Researcher: How does a small helical binder cover a surface where greasy side chains lie among charged and polar groups, which are costly to take out of water? That is the problem on this TetR family transcriptional regulator from Dyadobacter.

The target sequence is: MNATQEKISKRALELFNLKGIEYVGMRELAADLGMRIGNLTYYFPTKDDLVFSISKAYTESNSKIHSDSPVKSLYDFLYKNKLLFENGLKYQCLLLSMVHLMEQNSLIAANYQGNVMQNRMSGLVRDIELLEENKYLKFSCEDDKLLIISSNSLQSRFWLSEAVLTESRSNLARQLTHYLRMKAHLFRPYASKKGIEDINRFVVELTA

The starting binder, 73 residues long, is: LDPAEQLEIAFGAILARLQALLERAVAAGESPRKVKLLRRAIRDFIFYSDEILRLARREVRKYRGEPPKPEDS

In silico complex, binder last:
């Protein structure tokens, strides 16, 4: 993406986060940027193209976090999740509207159906299995493992929606800490002694 | 109850709570934007809860080298 496209995308993301995607038009964005509408649509022919470009940037940013954050311990896993949650907050307009966007934006729908969710789940399963192999977690049956995988996934997908709908948006940074603490404690019933030590370390560092 | 059944019950309770929040927001005349976000949260929750359980079962079987089952689709 060139410098002009990055400028447009960055400002669009700011306005989408502030107002909601449907409340920001292409003409409004062009005016805000001091740009002719024809110049904006040269880079992004439709609003759907612009929102898709931002969605791709979000997915790519998450992929880089996964690549840069190998998981060997429960602490590593929780820290990676902190980075993913922080990235989700940066792209909050997407997390708050993803199903709606898939319904209204054929580019996003096609991309999502093209294995984004499946690849994310595959990675999570691998991480949880590794944490069990490395003795950070213990599961007495498959159902317990499916429970923590499902709970972790749902919390990762829904935490921001819950935060916005049940509490004030004006303090999302504080709410980020709350949800990361909740995620850490999701693992306690299945954590070994060194798993509990990692949870406690993460929570202490998170709230320091 | 086993852990999978407990999770399904918890998901049902969360959905019912979200629906009650929507009903109260509409009755209270809250902003159209807040009502719209609440409707989206309900749609998101239904979609993610359905997809997450299905994908988790499929990916665990795949990791263990087991064949897929019809309920994985």
């Amino acid at each position: 993406m060139n410098a002009t496209q990055e400028k447009i995308s960055k400002r669009a993301l700011e306005l989408f986060n502030l107002k909601g995607i449907e409340y920001v038009g292409m003409r409004e964005l062009a005016a805000d940027l001091g740009m002719r509408i024809g110049n904006l649509t040269y880079y992004f022919p439709t609003k759907d193209d612009l929102v898709f470009s931002i969605s791709k940037a979000y997915t790519e940013s998450n992929s880089k976090i996964h690549s840069d954050s190998p998981v060997k311990s429960l602490y590593d896993f929780l820290y990676k999740n902190k980075l993913l949650f922080e990235n989700g907050l940066k792209y909050q307009c997407l997390l708050l509207s993803m199903v709606h966007l898939m319904e209204q934006n054929s580019l996003i729908a096609a991309n999502y159906q093209g294995n984004v969710m499946q690849n994310r789940m595959s990675g999570l399963v691998r991480d949880i299995e590794l944490l069990e192999e490395n003795k950070y977690l213990k599961f007495s049956c498959e159902d317990d493992k499916l429970l923590i995988i499902s709970s972790n996934s749902l919390q990762s997908r829904f935490w921001l929606s819950e935060a916005v709908l049940t509490e004030s948006r004006s303090n999302l940074a504080r709410q980020l800490t709350h949800y990361l603490r909740m995620k850490a404690h999701l693992f306690r019933p299945y954590a070994s002694k060194k798993g509990i030590e990692d949870i406690n370390r993460f929570v202490v560092e998170l709230t320091a | 109850l086993d852990p999978a059944e407990q999770l399904e019950i918890a998901f049902g309770a969360i959905l019912a709570r979200l629906q009650a929040l929507l009903e109260r927001a509409v009755a209270a005349g809250e902003s159209p934007r807040k009502v719209k976000l609440l409707r989206r949260a309900i749609r998101d929750f239904i979609f993610y809860s359905d997809e997450i359980l299905r994908l988790a079962r499929r990916e665990v079987r795949k990791y263990r080298g087991e064949p897929p089952k019809p309920e994985d689709s």

Modeller: Structures and outcomes alike are computed here, with nothing measured in a lab. The binder meets a mostly helical site with two helices, the second making most of the contacts. Each trial is built on the current lead, initially the starting design, and compared with it.

Researcher: What happens with R33D and D44F, both in helix 2?

Modeller: Predicted binding is weaker, so neither is kept. Binder R33 rests against target K19 and hydrogen bonds to its backbone, while binder D44 lies against target V99. The variant cannot be placed reliably. Losing that hydrogen bond or fitting in a large ring could each be costly, but their effects cannot be separated.

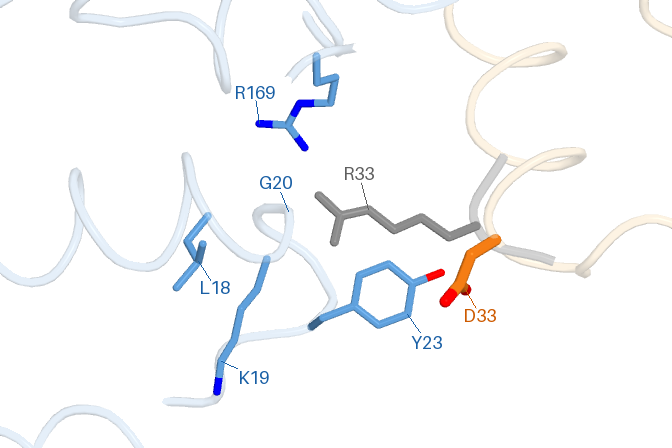
R33D overlaid on the earlier pose near target K19, Y23 and R169, with the old side chain gray, the new one orange and target residues blue. In every panel, a dashed line is a polar contact in that particular model; a bond that most other predictions lack is treated as absent in the text.

Researcher: And L7M in helix 1, with L53E in helix 2?

Modeller: The prediction is about level, and the starting design stays. Methionine keeps binder L7's contact with target L147 and also reaches S150. Position 53 only grazes target S150 as either leucine or glutamate, which may be why a charge is tolerated there.

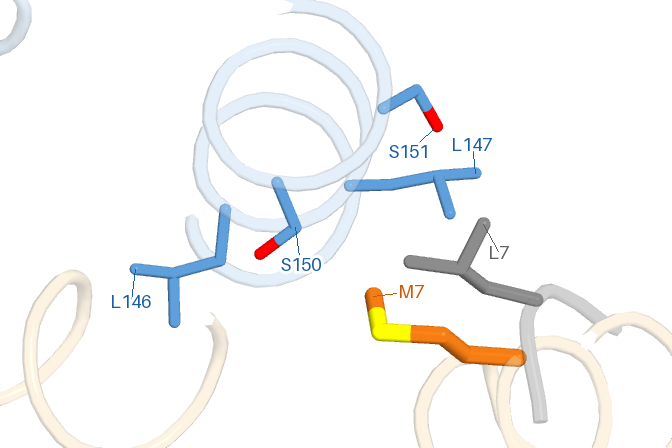
L7M beside target L146, L147, S150 and S151.

Researcher: What does R64D do, late in helix 2?

Modeller: Predicted binding is essentially unchanged, and the change is not adopted. A salt bridge to target E142 gives way to a close pair of negative charges. Contacts also drop away elsewhere, including binder Y63's hydrogen bond to target E133. These losses do not explain the even result, though they suggest the bridge is dispensable.

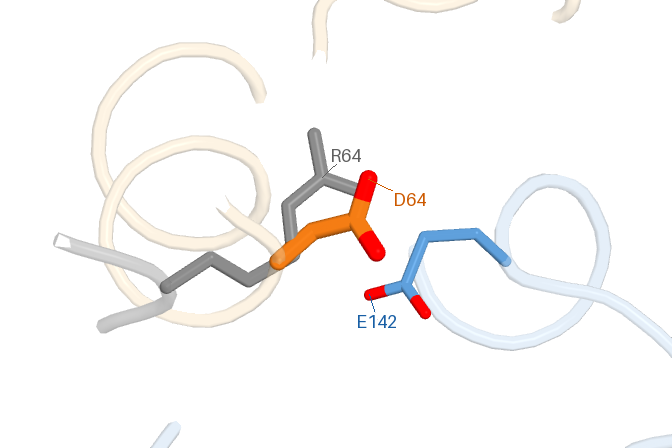
R64D near target E142, with the old binder overlaid on the new pose.

Researcher: How about R57W, in the same helix?

Modeller: It is a poorer predicted binder and is set aside. Binder R57 leans on target L146. A rigid indole may not fit where the flexible arginine does, but there is no dependable pose to confirm that.

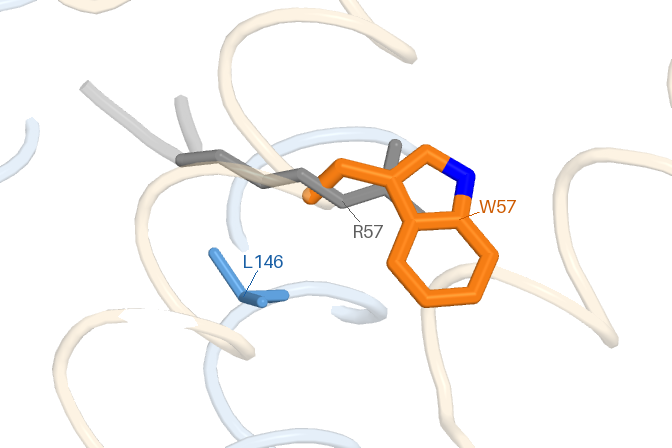
R57W overlaid on the earlier pose beside target L146.

Researcher: Suppose R64D is combined with A56V?

Modeller: That pair is predicted to impair binding, so it is dropped. Binder A56 in helix 2 sits against target M121, and the variant's placement is uncertain. Since R64D alone makes little difference, suspicion falls on valine, whose branched side chain may crowd a space suited to alanine.

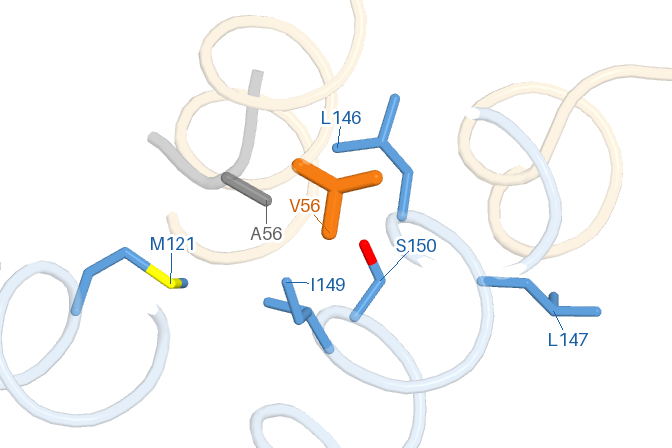
A56V overlaid on the earlier pose among target M121, L146, I149 and S150.

Researcher: What comes of D44N?

Modeller: Predicted binding is stronger, and this becomes the current lead. Where aspartate simply touches target V99, asparagine hydrogen bonds to the backbone of target L95, L96 and V99, bonds to S161 and rests on F158. The side chains are similar in size, but an amide can donate hydrogen bonds as well as accept them. It probably also avoids the cost of burying a charge.

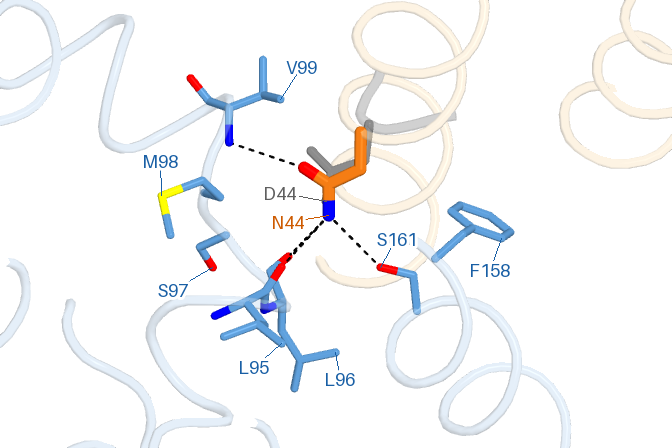
D44N among target L95, L96, V99, F158 and S161.

Researcher: From there, what about F11I in helix 1 with R64E?

Modeller: The variant comes out far behind in the prediction and is discarded. In the current lead, binder F11 covers target L154 and binder R64 pairs with target E142. No trustworthy pose emerges for the variant. The earlier tolerance of R64D hints that losing the aromatic ring matters more, but neither change is tested alone.

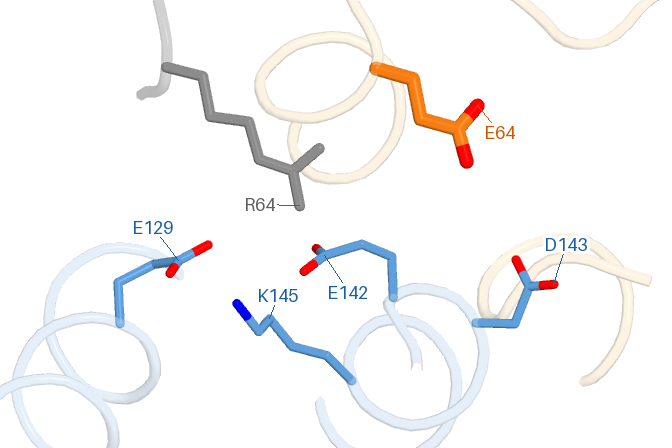
R64E overlaid on the earlier pose near target E129, E142, D143 and K145.

Researcher: And F47Q with E59I, both in helix 2?

Modeller: Predicted binding is much weaker, so the current lead stands. Binder F47 lies across target V99 and M102, and binder E59 against target M121, S122 and V125. Glutamine would plausibly cover the first, greasy patch less well, while isoleucine puts a branched shape at the second. With the new contacts unresolved, either could be responsible.

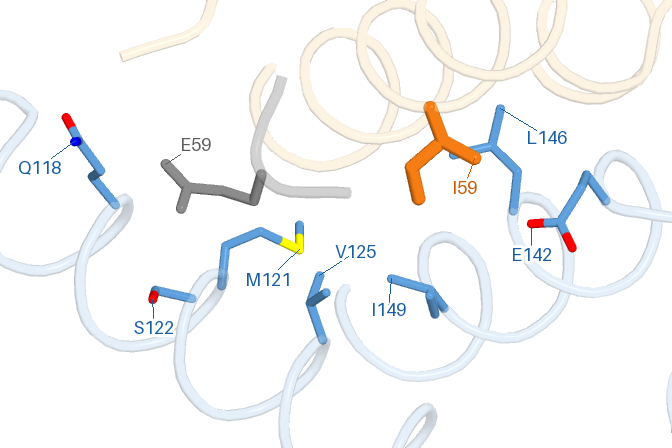
E59I overlaid on the earlier pose near target M121, S122, V125 and L146.

Researcher: What does A56E do by itself?

Modeller: It gives a far poorer predicted binder and is not kept. Alanine's methyl group touches target M121, whereas the glutamate variant has no reliable placement. Extra bulk and a charge probably both suit this hydrophobic spot badly. Together with the valine trial, that suggests position 56 needs to stay small.

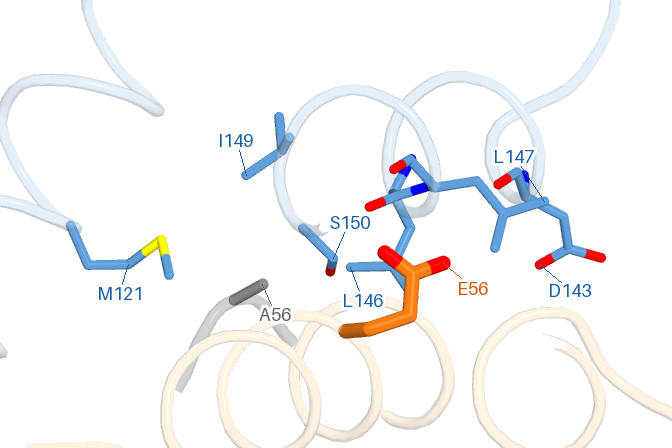
A56E overlaid on the earlier pose among target M121, D143, L146 and I149.

Researcher: How does Y63N fare, toward the end of helix 2?

Modeller: It comes out far ahead in the prediction and becomes the current lead. Tyrosine lies along target V125, R126 and E129 and hydrogen bonds to E133, while asparagine merely brushes E142. Elsewhere, binder P3 and A56 gain contact with target L146, and binder L7 with target S150. Binder E59 leaves target M121 and S122, and binder R58 loses its bond to target Q118. The benefit may come from the binder settling differently, since asparagine's own contact does not explain it.

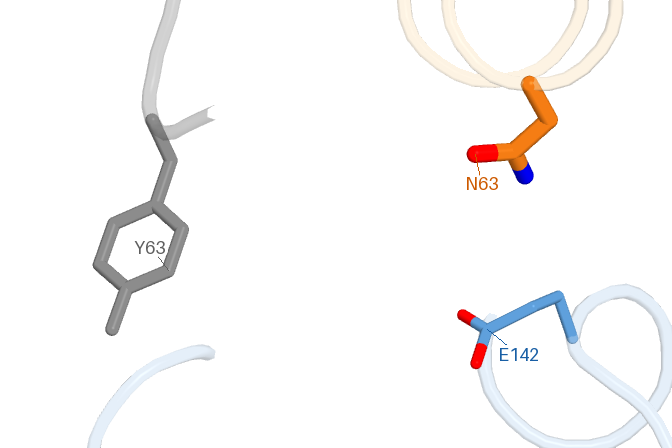
Y63N near target E142, with the old binder overlaid on the new pose.

Researcher: What about P3A, early in helix 1, with L38I in helix 2?

Modeller: Together they are predicted to improve binding, and both are carried forward. Alanine keeps proline's contacts with target D143, L146 and L147 and adds a backbone hydrogen bond to D143, plausibly through the NH that proline lacks. Isoleucine stays on target L165, which binder L21 now reaches too. Either change could supply the gain.

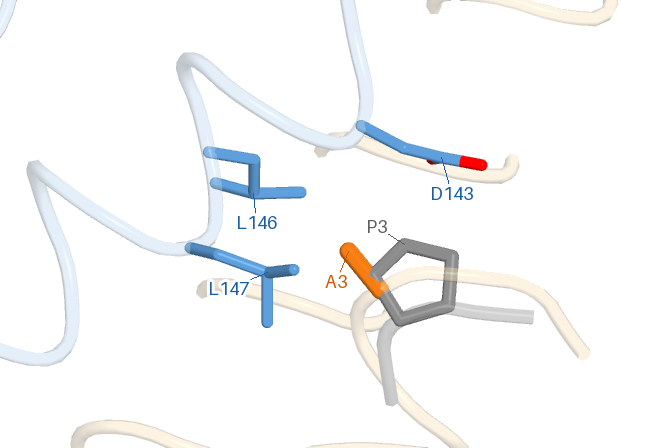
P3A beside target D143, L146 and L147.

Researcher: And L37M with A41W, in helix 2?

Modeller: Predicted binding is far weaker, and both are left behind. Position 37 remains in only glancing contact. Binder A41 sits on target F158 and L165, and tryptophan extends to S161 and E162 as well. However, binder N44 loses its hydrogen bond to target S161, and binder R43 loses contact with target V99. The ring may disturb its neighbours despite touching more surface, although this trial does not isolate it.

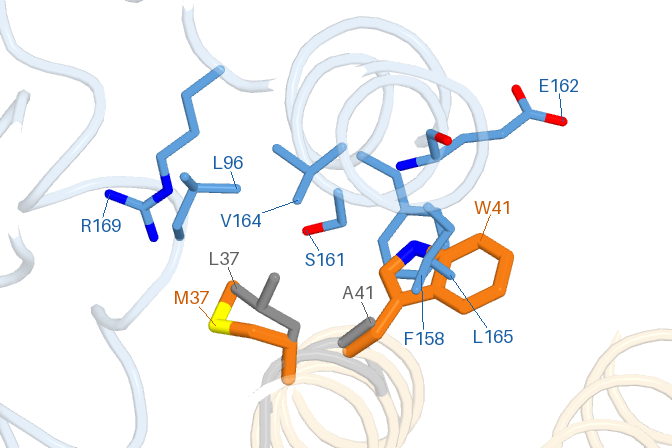
A41W and L37M near target F158, S161, E162, V164 and L165.

Researcher: What happens with L55W and N63Y, which restores the tyrosine in helix 2?

Modeller: This is a better predicted binder and takes over as the current lead. Binder L55 touches target M121, while tryptophan spans M121, V125, L146 and I149, a hydrophobic patch that seems suited to a broad ring. Tyrosine now lies against target E142, D143 and L146 and hydrogen bonds to D143. That differs from its earlier setting, which may be why removing it helps there yet restoring it is compatible with a gain here. The credit belongs to the pair.

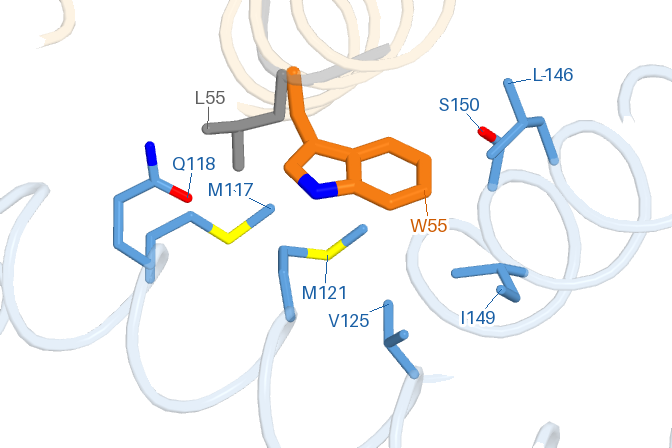
L55W among target M121, V125, L146 and I149.

Researcher: What does N44L do?

Modeller: It comes out about even in the prediction, so asparagine stays. Leucine gives up the hydrogen bonds but nestles against target L96, M98, V99 and F158, and binder E51 gains a salt bridge to target R120. Hydrophobic contact apparently makes up for the lost bonds, consistent with charge being aspartate's drawback here.

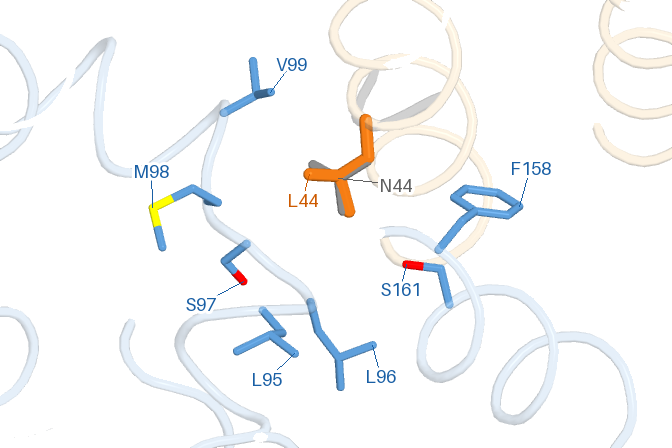
N44L among target L96, M98, V99, F158 and S161.

Researcher: How about L37M with R40K, a helical turn away?

Modeller: Predicted binding hardly moves, and the current lead is retained. Methionine now meets target L96 and V164. Lysine preserves arginine's salt bridge to target E22 and hydrogen bond to S97, but not the bond to H100, and binder K36 loses its bond to target Y23. Gains and losses may cancel. The tolerance of L37M here also points toward A41W as the earlier problem.

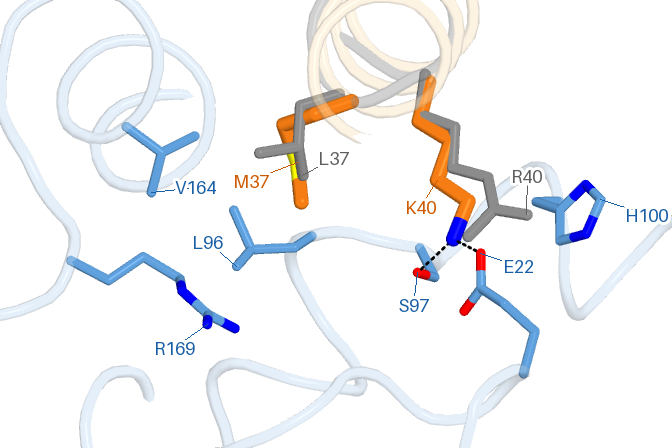
R40K and L37M near target E22, L96, S97, H100 and V164.

Researcher: And P70E, in the loop after helix 2?

Modeller: It makes no appreciable difference to predicted binding and is not taken up. Neither proline nor glutamate keeps in contact with the target, so the position probably has little influence on the interface.

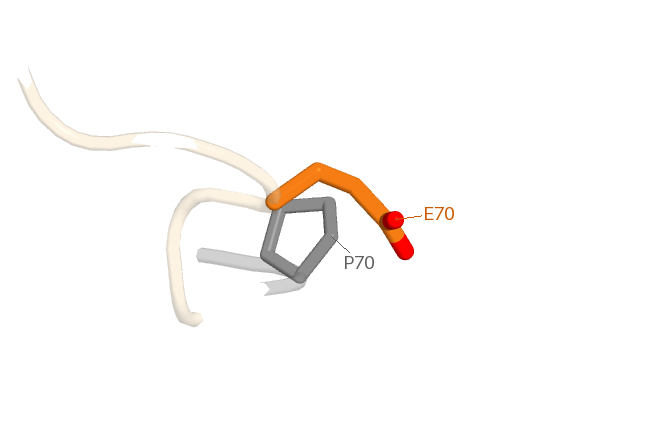
P70E, with no target residue near enough to be drawn.

Researcher: Which design is best overall?

Modeller: The one carrying P3A, L38I, D44N and L55W, with position 63 back to tyrosine. Its predicted binding is much stronger than the starting design's, and its interface is modelled with confidence.

Its sequence is: LDAAEQLEIAFGAILARLQALLERAVAAGESPRKVKLIRRAIRNFIFYSDEILRWARREVRKYRGEPPKPEDS

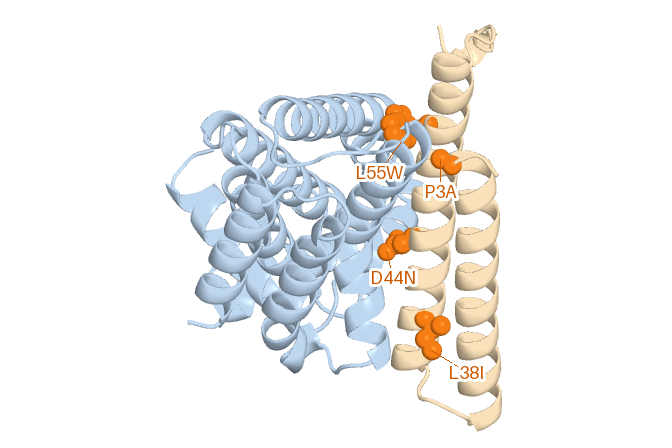
The whole final complex, with the target pale blue, the binder pale orange and side chains that differ from the start as orange spheres.

Researcher: So what does this target want from a binder?

Modeller: The predictions favor a long hydrophobic face. Binder F11, F45 and I52 gather on target L154, binder F47 covers target V99 and M102, and binder L21 and I38 meet target L165. A broad ring at binder 55, together with Y63, suits the region around target M121 and L146.

Among polar contacts, they favor a backbone at binder 3 that can bond to target D143, and retain positive side chains at binder 36 and 40 beside target E22. Binder 44 does best with an uncharged, medium-sized side chain, either asparagine or leucine. Positions 53, 64 and 70 appear more forgiving.

They disfavor bulk or charge at binder 56, tryptophan at 57 and probably tryptophan at 41. Giving up the rings at 11 or 47 also looks risky, though that evidence comes only from paired changes.